# Side-chain swaps in an antibody Fv against a bacterial STAS domain

This site asks one binder to satisfy several kinds of chemistry. Its helices expose both acidic and hydrophobic side chains, while the neighbouring loops offer a tyrosine, an isoleucine and asparagines. An antibody must cover the nonpolar patches while accommodating the polar groups beside them. The target is a bacterial STAS domain-containing protein, and the binder is an antibody Fv.

Target sequence: MGHFQVDIQFADDVAIFKTSGYINDLGGEKIEKQCEDVLREGYRKVIINLSDSPIINSIGISILIGIVDRINKAEGNVFFTNVTNSNSRVFDFMGLSKYAPIFRTVEDAVRHVSGQA

Starting heavy and light variable domains: VH: DVQLQESGPSLVKPSQTLSLTCSVTGDTKRFYIWSWIRKFPGNRLEYMGYVNKFFGPIYNPSLKSRISITRDTSKNQYYLDLNSVTTEDTATYYCANNDFDYWGQGTLVTVSA VL: DIVLTQSPATLSVTPGNSVSLSCRASQSVYEQLHWYQQKSHESPRLLIKYADLLESGIPSRFSGSGSGTDFTLSINSVETEDFGMYFCQQIDGFLFTFGGGTKLEIK

The predicted pose of the binder on its target:
């Protein structure tokens, strides 16, 4: 069994997910569920830290695109952090980074979101 | 409840294009990938490729120059086109969802002169 | 390409006995491996997801184990309805390939 986990932290109005494990349909669905929960609680800014999820298959990428699409349609924003160079190239190729910017670290992403206030 | 069903010709002549349709009914909100798989005589399975909800298709390299997988989301239909078929393309063709827990019943296609 | 090698090609067993079926990957696929049963004239039936997760509705006599390159499907106390073909499939990356299959037959 995969040891997929999503840890959640909050910084002001920002929800910060740290995932651990392989992102496939099982992992992607757990991230999606968490996103639904924080949207329901009124959050609209989501940071997804991928430092412990370096491997993502095409099913996982599809789910992440779907999450970004849903949050953008709710007038929110998604940001990825700690993305490997390989995954960053895939995100660019699939057009994901156009709608969900990638930052090196969570701190950089939080500064960006807070600096926009 | 989700159901998938393959349809198309059961007999195709060599050098022609094999065209199949996968019709999907039920709740597909969590479906992102629709796959085509075939089973040859002798019980070997081959993953042919898929179409994705958000990005272009991915094909088995052995089929890349001959295969096209497309979709019509308004009809919940997913299509397989395999060009320039030979008798080696005789197989039972299946469609399946991204979790591979839903499969169509399969359709046998024979390629014969 | 990731190649999955299943062994044995054919396994003969008396009902009531237990068996193990092997799937070996040419490179690590982590836990991204599914197991299927296919009986004559039927579609493949998903048994095990992600190496060891039993699919809903599948009898508990089926179990899976392994990670990386070596995977095992175990059937405890084989029943007559279990005879047929068994396939593994890897789902790592962007192309999902199948093993060559193991035929489980009555001894």
């Amino acid at each position: 069994m995969g040891h997929f986990q999503v840890d959640i932290q909050f910084a002001d109005d920002v929800a910060i997910f740290k995932t651990s494990g392989y992102i496939n349909d099982l992992g992607g669905e757990k991230i999606e569920k968490q996103c639904e929960d924080v949207l329901r609680e009124g959050y609209r800014k989501v940071i997804i830290n991928l430092s412990d999820s370096p491997i993502i298959n095409s099913i996982g990428i599809s789910i992440l695109i779907g999450i970004v699409d849903r949050i953008n349609k709710a007038e929110g924003n998604v940001f990825f952090t700690n993305v490997t160079n390989s995954n960053s190239r895939v995100f660019d190729f699939m057009g994901l980074s156009k709608y969900a910017p990638i930052f090196r670290t969570v701190e950089d992403a939080v500064r960006h979101v807070s600096g926009q206030a | 409840d989700v159901q998938l069903q393959e349809s198309g010709p059961s007999l195709v002549k060599p050098s022609q294009t094999l065209s199949l349709t996968c019709s999907v009914t039920g709740d597909t909100k969590r479906f992102y990938i629709w796959s085509w798989i075939r089973k040859f005589p002798g019980n070997r399975l081959e993953y042919m490729g898929y179409v994705n909800k958000f990005f272009g298709p991915i094909y088995n390299p052995s089929l890349k120059s001959r295969i096209s997988i497309t979709r019509d989301t308004s009809k919940n239909q997913y299509y397989l086109d395999l060009n320039s078929v030979t008798t080696e393309d005789t197989a039972t063709y299946y469609c399946a969802n991204n979790d591979f827990d839903y499969w169509g019943q399969g359709t046998l296609v024979t390629v014969s002169a | 390409d990731i190649v999955l090698t299943q062994s044995p090609a054919t396994l003969s067993v008396t009902p009531g006995n237990s068996v193990s079926l092997s799937c070996r990957a040419s490179q690590s696929v982590y836990e991204q491996l599914h197991w299927y049963q296919q009986k004559s004239h039927e579609s493949p039936r998903l048994l095990i997801k992600y190496a060891d997760l039993l699919e809903s509705g599948i009898p508990s006599r089926f179990s899976g184990s392994g990670s990386g390159t070596d995977f095992t499907l175990s059937i405890n106390s084989v029943e007559t309805e279990d005879f047929g073909m068994y396939f593994c499939q890897q789902i790592d990356g962007f192309l999902f390939t199948f093993g060559g299959g193991t035929k489980l037959e009555i001894k």

All structures and binding changes here come from a computational model that scores predicted interfaces, and none is measured. Numbering is sequential along each chain. Each mutant is compared with the parent, meaning the best design so far.

## Light-chain Q32F

The predicted effect of light-chain Q32F is negative. In CDR-L1, Q32 rests against target Y22 and hydrogen-bonds to N24. Phenylalanine touches Y22, I55 and N57 but cannot form that bond. Although some packing appears elsewhere, heavy-chain Y50 loses its hydrogen bond to target S58, and light-chain Y30 and D92 lose contact with target Y22. The added packing apparently does not repay these losses.

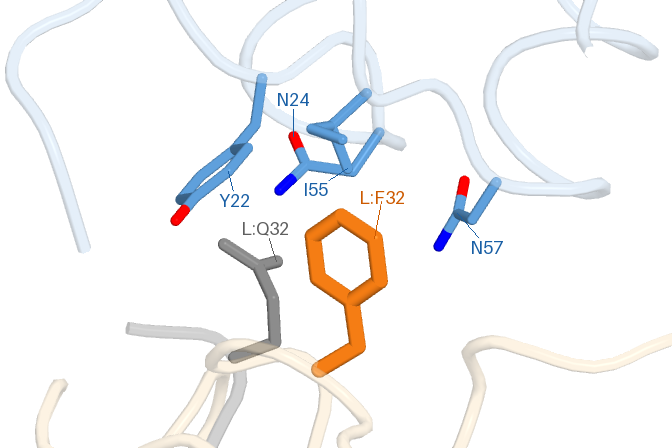
Light-chain Q32F beside target Y22, N24, I55 and N57, with the old side chain gray, the new one orange and target residues blue. The close-ups each come from a single predicted structure, whose polar contacts are dashed; only those that persist from model to model count as bonds in the text.

## Heavy-chain N98L + light-chain G93I

Heavy-chain N98L + light-chain G93I gives a large predicted loss. In the parent, N98 in CDR-H3 only grazes target I59, while G93 in CDR-L3 hydrogen-bonds through its backbone to target Y22 and the S58 backbone. The mutant cannot be placed reliably on the target. Isoleucine may crowd this close backbone approach, but the two swaps are not separated.

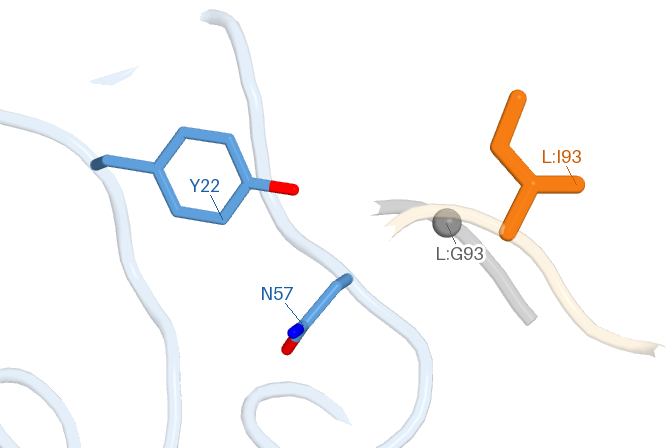
Light-chain G93I with target Y22 and N57.

## Light-chain Y30L + G93Q

With light-chain Y30L + G93Q, the Fv is far less likely to bind, by the model. Y30 in CDR-L1 lies against target Y22 and I55, and leucine offers a smaller surface for that role. Glutamine adds a side chain where G93 meets the target through its backbone. Either could matter, and no dependable complex emerges to distinguish them.

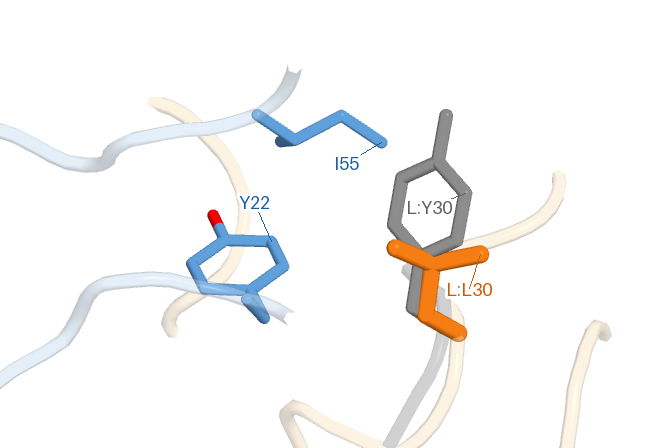
Light-chain Y30L, overlaid on the parent's pose, with target Y22 and I55.

## Light-chain Y50Q + D52L

Light-chain Y50Q + D52L leaves predicted binding essentially unchanged, and the parent is kept. Y50 in CDR-L2 covers target N24, D25 and L26 and hydrogen-bonds to D25. Glutamine keeps the L26 contact and bonds to N24 instead, which may be an even trade. Neither residue at light-chain position 52 engages the target consistently.

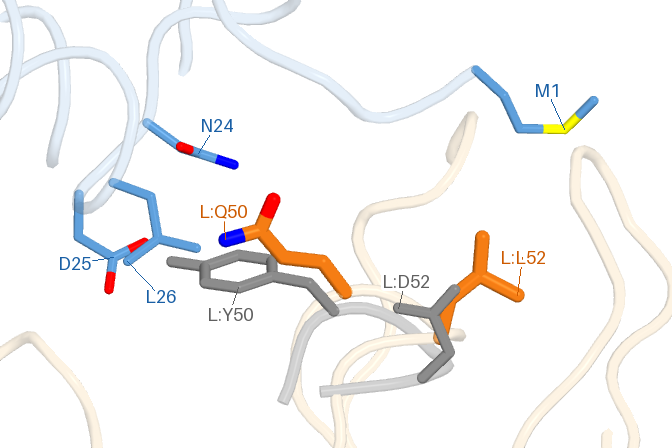
Light-chain Y50Q + D52L with target M1, N24, D25 and L26.

## Light-chain Q32M

The light-chain Q32M mutant is inferior by the score. Methionine is flexible and close to glutamine in size, and it lies against target Y22 and N24. It lacks the amide, however, and the hydrogen bond to N24 disappears. As with phenylalanine, nonpolar contact seems a poor substitute.

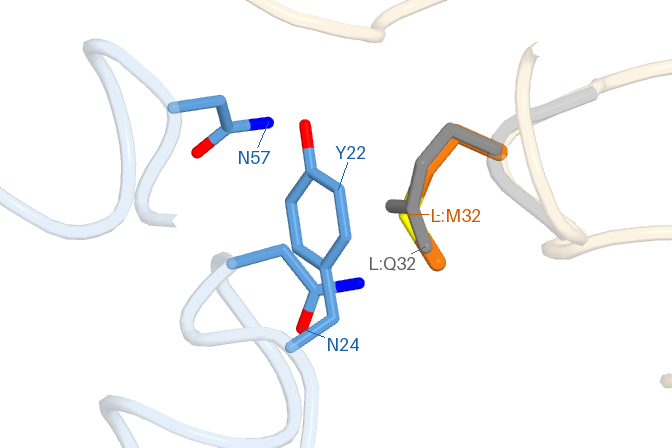
Light-chain Q32M with target Y22, N24 and N57.

## Heavy-chain N98W

Heavy-chain N98W produces a large predicted loss. The parent's asparagine makes only glancing contact with target I59, and the tryptophan mutant has no well-defined binding mode. A plausible reading is that this short CDR-H3 has no room for an indole ring. Sparse contact need not imply an empty pocket.

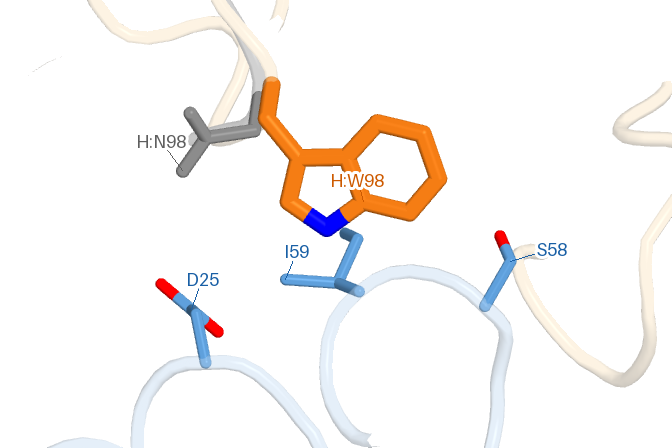
Heavy-chain N98W, overlaid on the parent's pose, with target D25, S58 and I59.

## Heavy-chain I33P + light-chain G93P

For heavy-chain I33P + light-chain G93P, the predicted effect is strongly negative. I33 in CDR-H1 sits against target I59, and G93 supplies backbone hydrogen bonds to target Y22 and S58. Proline restricts the backbone and has no amide hydrogen to donate, so it could distort either loop. The model finds no trustworthy arrangement, leaving the cause unresolved.

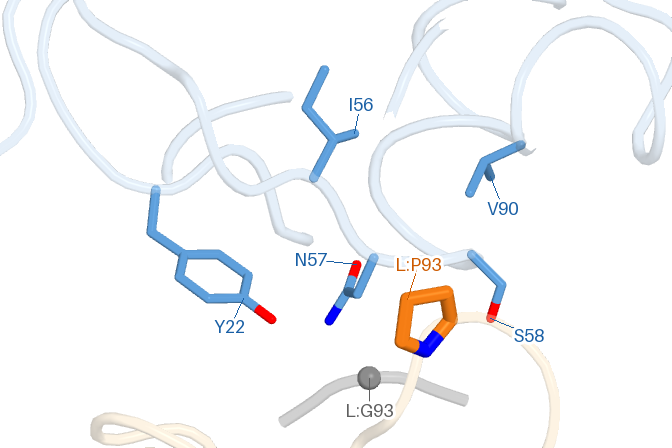
Light-chain G93P with target Y22, I56, N57, S58 and V90.

## Heavy-chain D99S

Heavy-chain D99S yields a predicted gain. D99 in CDR-H3 presses against target D25 and lies near E29, placing a negative charge beside two others. Serine is neutral and hydrogen-bonds to D25, so the swap probably replaces repulsion with a compatible polar contact. This mutant becomes the parent.

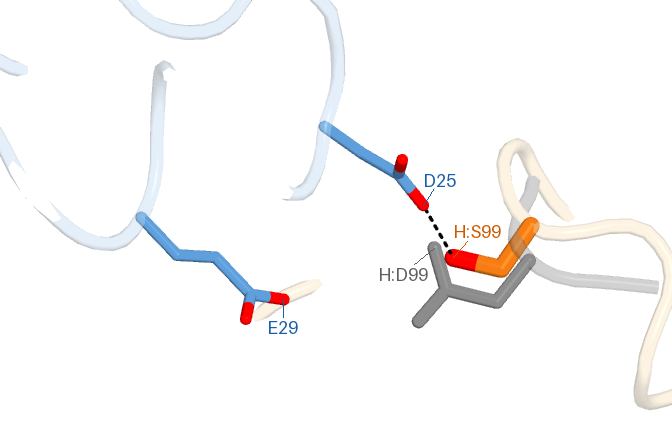
Heavy-chain D99S with target D25 and E29.

## Light-chain G93D

Light-chain G93D makes the Fv less likely to bind, by the model. In the current parent, the G93 backbone hydrogen-bonds to target S58, including its backbone. Aspartate loses this bonding and only brushes S58. This single swap supports the inference that the close approach needs glycine's small size or backbone freedom, as the earlier paired swaps suggest.

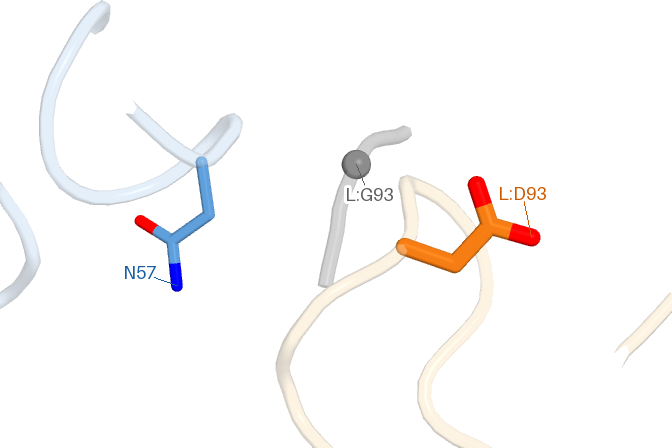
Light-chain G93D with target N57.

## Heavy-chain N52Q

The heavy-chain N52Q mutant is about level with the parent by the score and is not carried forward. N52 in CDR-H2 hydrogen-bonds to target S62, and glutamine does the same. The position appears to accommodate an extra methylene without benefiting from it.

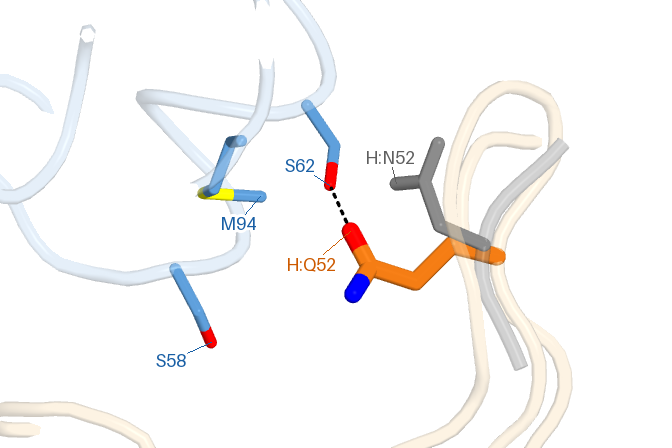
Heavy-chain N52Q with target S58, S62 and M94.

## Heavy-chain I58V

The predicted effect of heavy-chain I58V is neutral, so the parent stays. I58 in CDR-H2 just reaches target F93 and M94, whereas the shorter valine makes no persistent contact. Elsewhere, light-chain E31 picks up contact with target M1. These peripheral contacts seem to carry little weight.

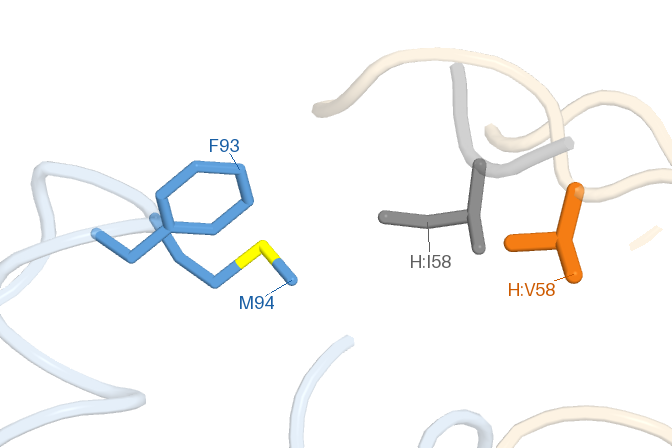
Heavy-chain I58V with target F93 and M94.

## Light-chain Q32L

A large predicted loss follows light-chain Q32L. Leucine removes the amide that bonds to target N24 and puts a branched side chain beside target Y22. The missing amide is common to all three replacements here. Leucine's shape may be an added burden, but the modelled complex is too uncertain to show why it fares worst.

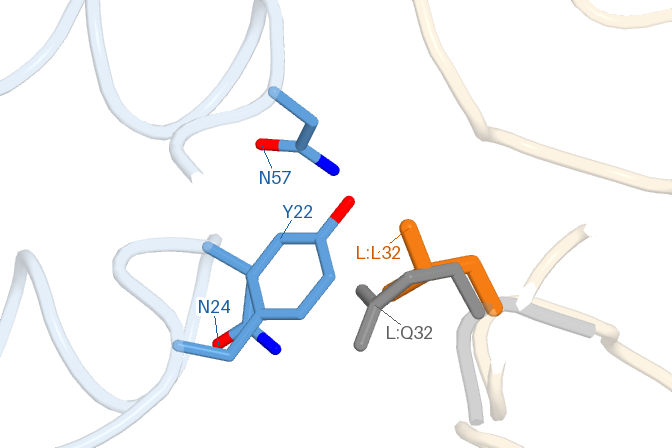
Light-chain Q32L with target Y22, N24 and N57.

## Heavy-chain N98D + light-chain Q32F

Heavy-chain N98D + light-chain Q32F is inferior by the score. N98 rests on target I59 in this parent, while aspartate scarcely reaches it. F32 again trades the target N24 bond for packing against Y22, I55 and N57. Heavy-chain Y50 again loses target S58, and light-chain Y30 and D92 lose target Y22. Q32F could account for the result, so the effect of N98D remains unclear.

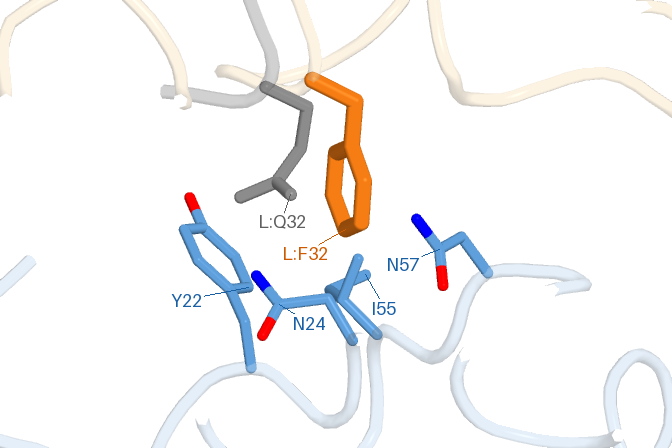
Light-chain Q32F with target Y22, N24, I55 and N57.

## Heavy-chain F31I + N52M

The predicted effect of heavy-chain F31I + N52M is positive, and this mutant becomes the parent. Position 31 in CDR-H1 makes no lasting target contact with either residue. At position 52, methionine gives up the hydrogen bond to target S62 and settles against target M94, a good nonpolar match.

Heavy-chain Y32 gains a backbone hydrogen bond to target S62, and heavy-chain F55 shifts from target I65 to F93. Light-chain Y50 gains a bond to the target L26 backbone, while heavy-chain S99 loses its bond to target D25. Better hydrophobic packing is a plausible explanation, although neither swap is tested alone.

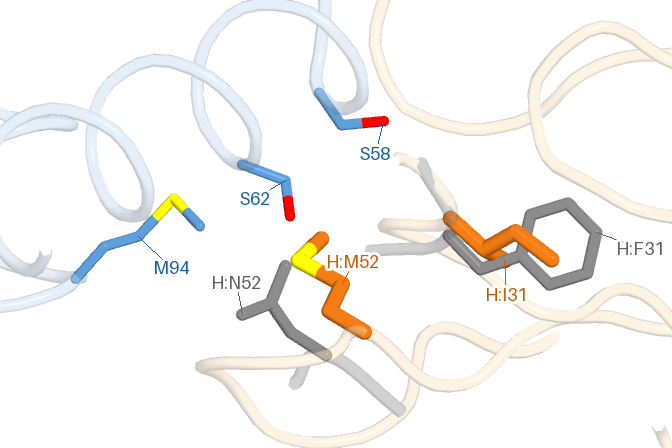
Heavy-chain F31I + N52M with target S58, S62 and M94.

## Light-chain D92F + F94I

Light-chain D92F + F94I is far inferior by the score. In CDR-L3, D92 hydrogen-bonds to target Y22, and F94 lies across target S58 and M94. The new F92 touches target I55 instead, while I94 makes only marginal contact with S58.

Heavy-chain Y32, Y50 and N98 lose hydrogen bonds to target S62, S58 and D25, respectively. A new salt bridge from heavy-chain K29 to target E36 and some added packing apparently fail to compensate. The loss cannot be assigned to either swap.

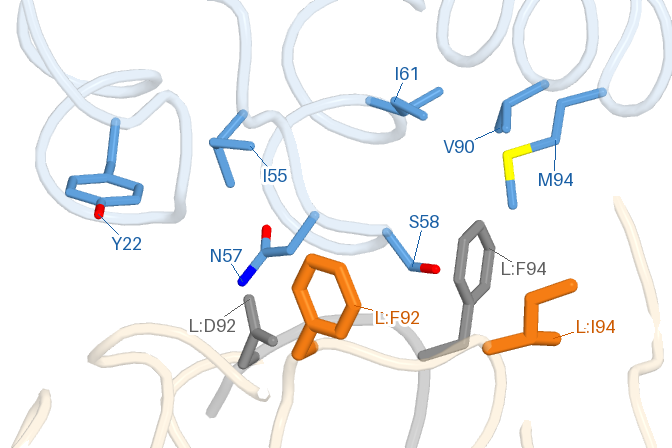
Light-chain D92F + F94I with target Y22, I55, N57, S58, I61, V90 and M94.

## The resulting design

The best design carries heavy-chain F31I + N52M + D99S and the original light chain. It is far superior to the start by the score, and its interface is predicted with confidence.

Final sequence: VH: DVQLQESGPSLVKPSQTLSLTCSVTGDTKRIYIWSWIRKFPGNRLEYMGYVMKFFGPIYNPSLKSRISITRDTSKNQYYLDLNSVTTEDTATYYCANNSFDYWGQGTLVTVSA VL: DIVLTQSPATLSVTPGNSVSLSCRASQSVYEQLHWYQQKSHESPRLLIKYADLLESGIPSRFSGSGSGTDFTLSINSVETEDFGMYFCQQIDGFLFTFGGGTKLEIK

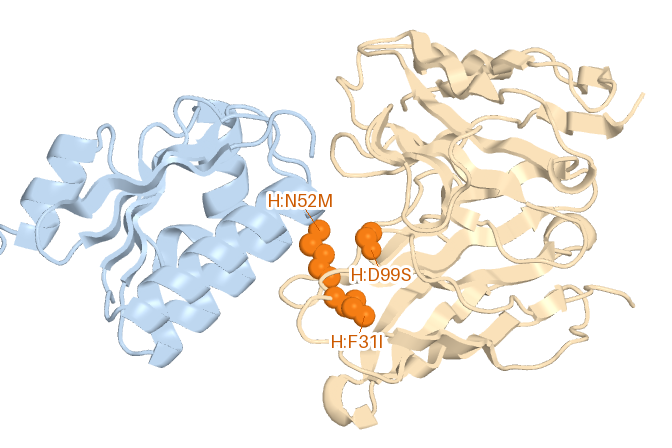
The final complex, with the target pale blue, the binder pale orange and the side chains that differ from the start as orange spheres.

## What the predictions favor at this site

Near target D25 and E29, the predictions favor neutral serine over aspartate at heavy-chain position 99. Its bond to D25 is absent from the final design, suggesting that removing the charge matters most. Heavy-chain N98 bonds to D25 there, and the unchanged heavy-chain R30 forms salt bridges with target E32 and E36.

At the target loops, the predictions favor precise polar contacts: the light-chain Q32 amide against target N24, and glycine at light-chain 93 for backbone bonding to target S58. Light-chain Y30 and D92 engage target Y22, though neither is tested alone.

The hydrophobic helical surfaces are met by nonpolar side chains. Heavy-chain I33 and light-chain F96 cover target I59, and heavy-chain F54 covers target I65. Heavy-chain M52 and F55 join light-chain F94 around target M94.

The predictions disfavor nonpolar replacements for light-chain Q32, the tested side chains at light-chain 93, tryptophan at heavy-chain 98, aspartate at heavy-chain 99, and replacing light-chain D92 and F94 together with phenylalanine and isoleucine.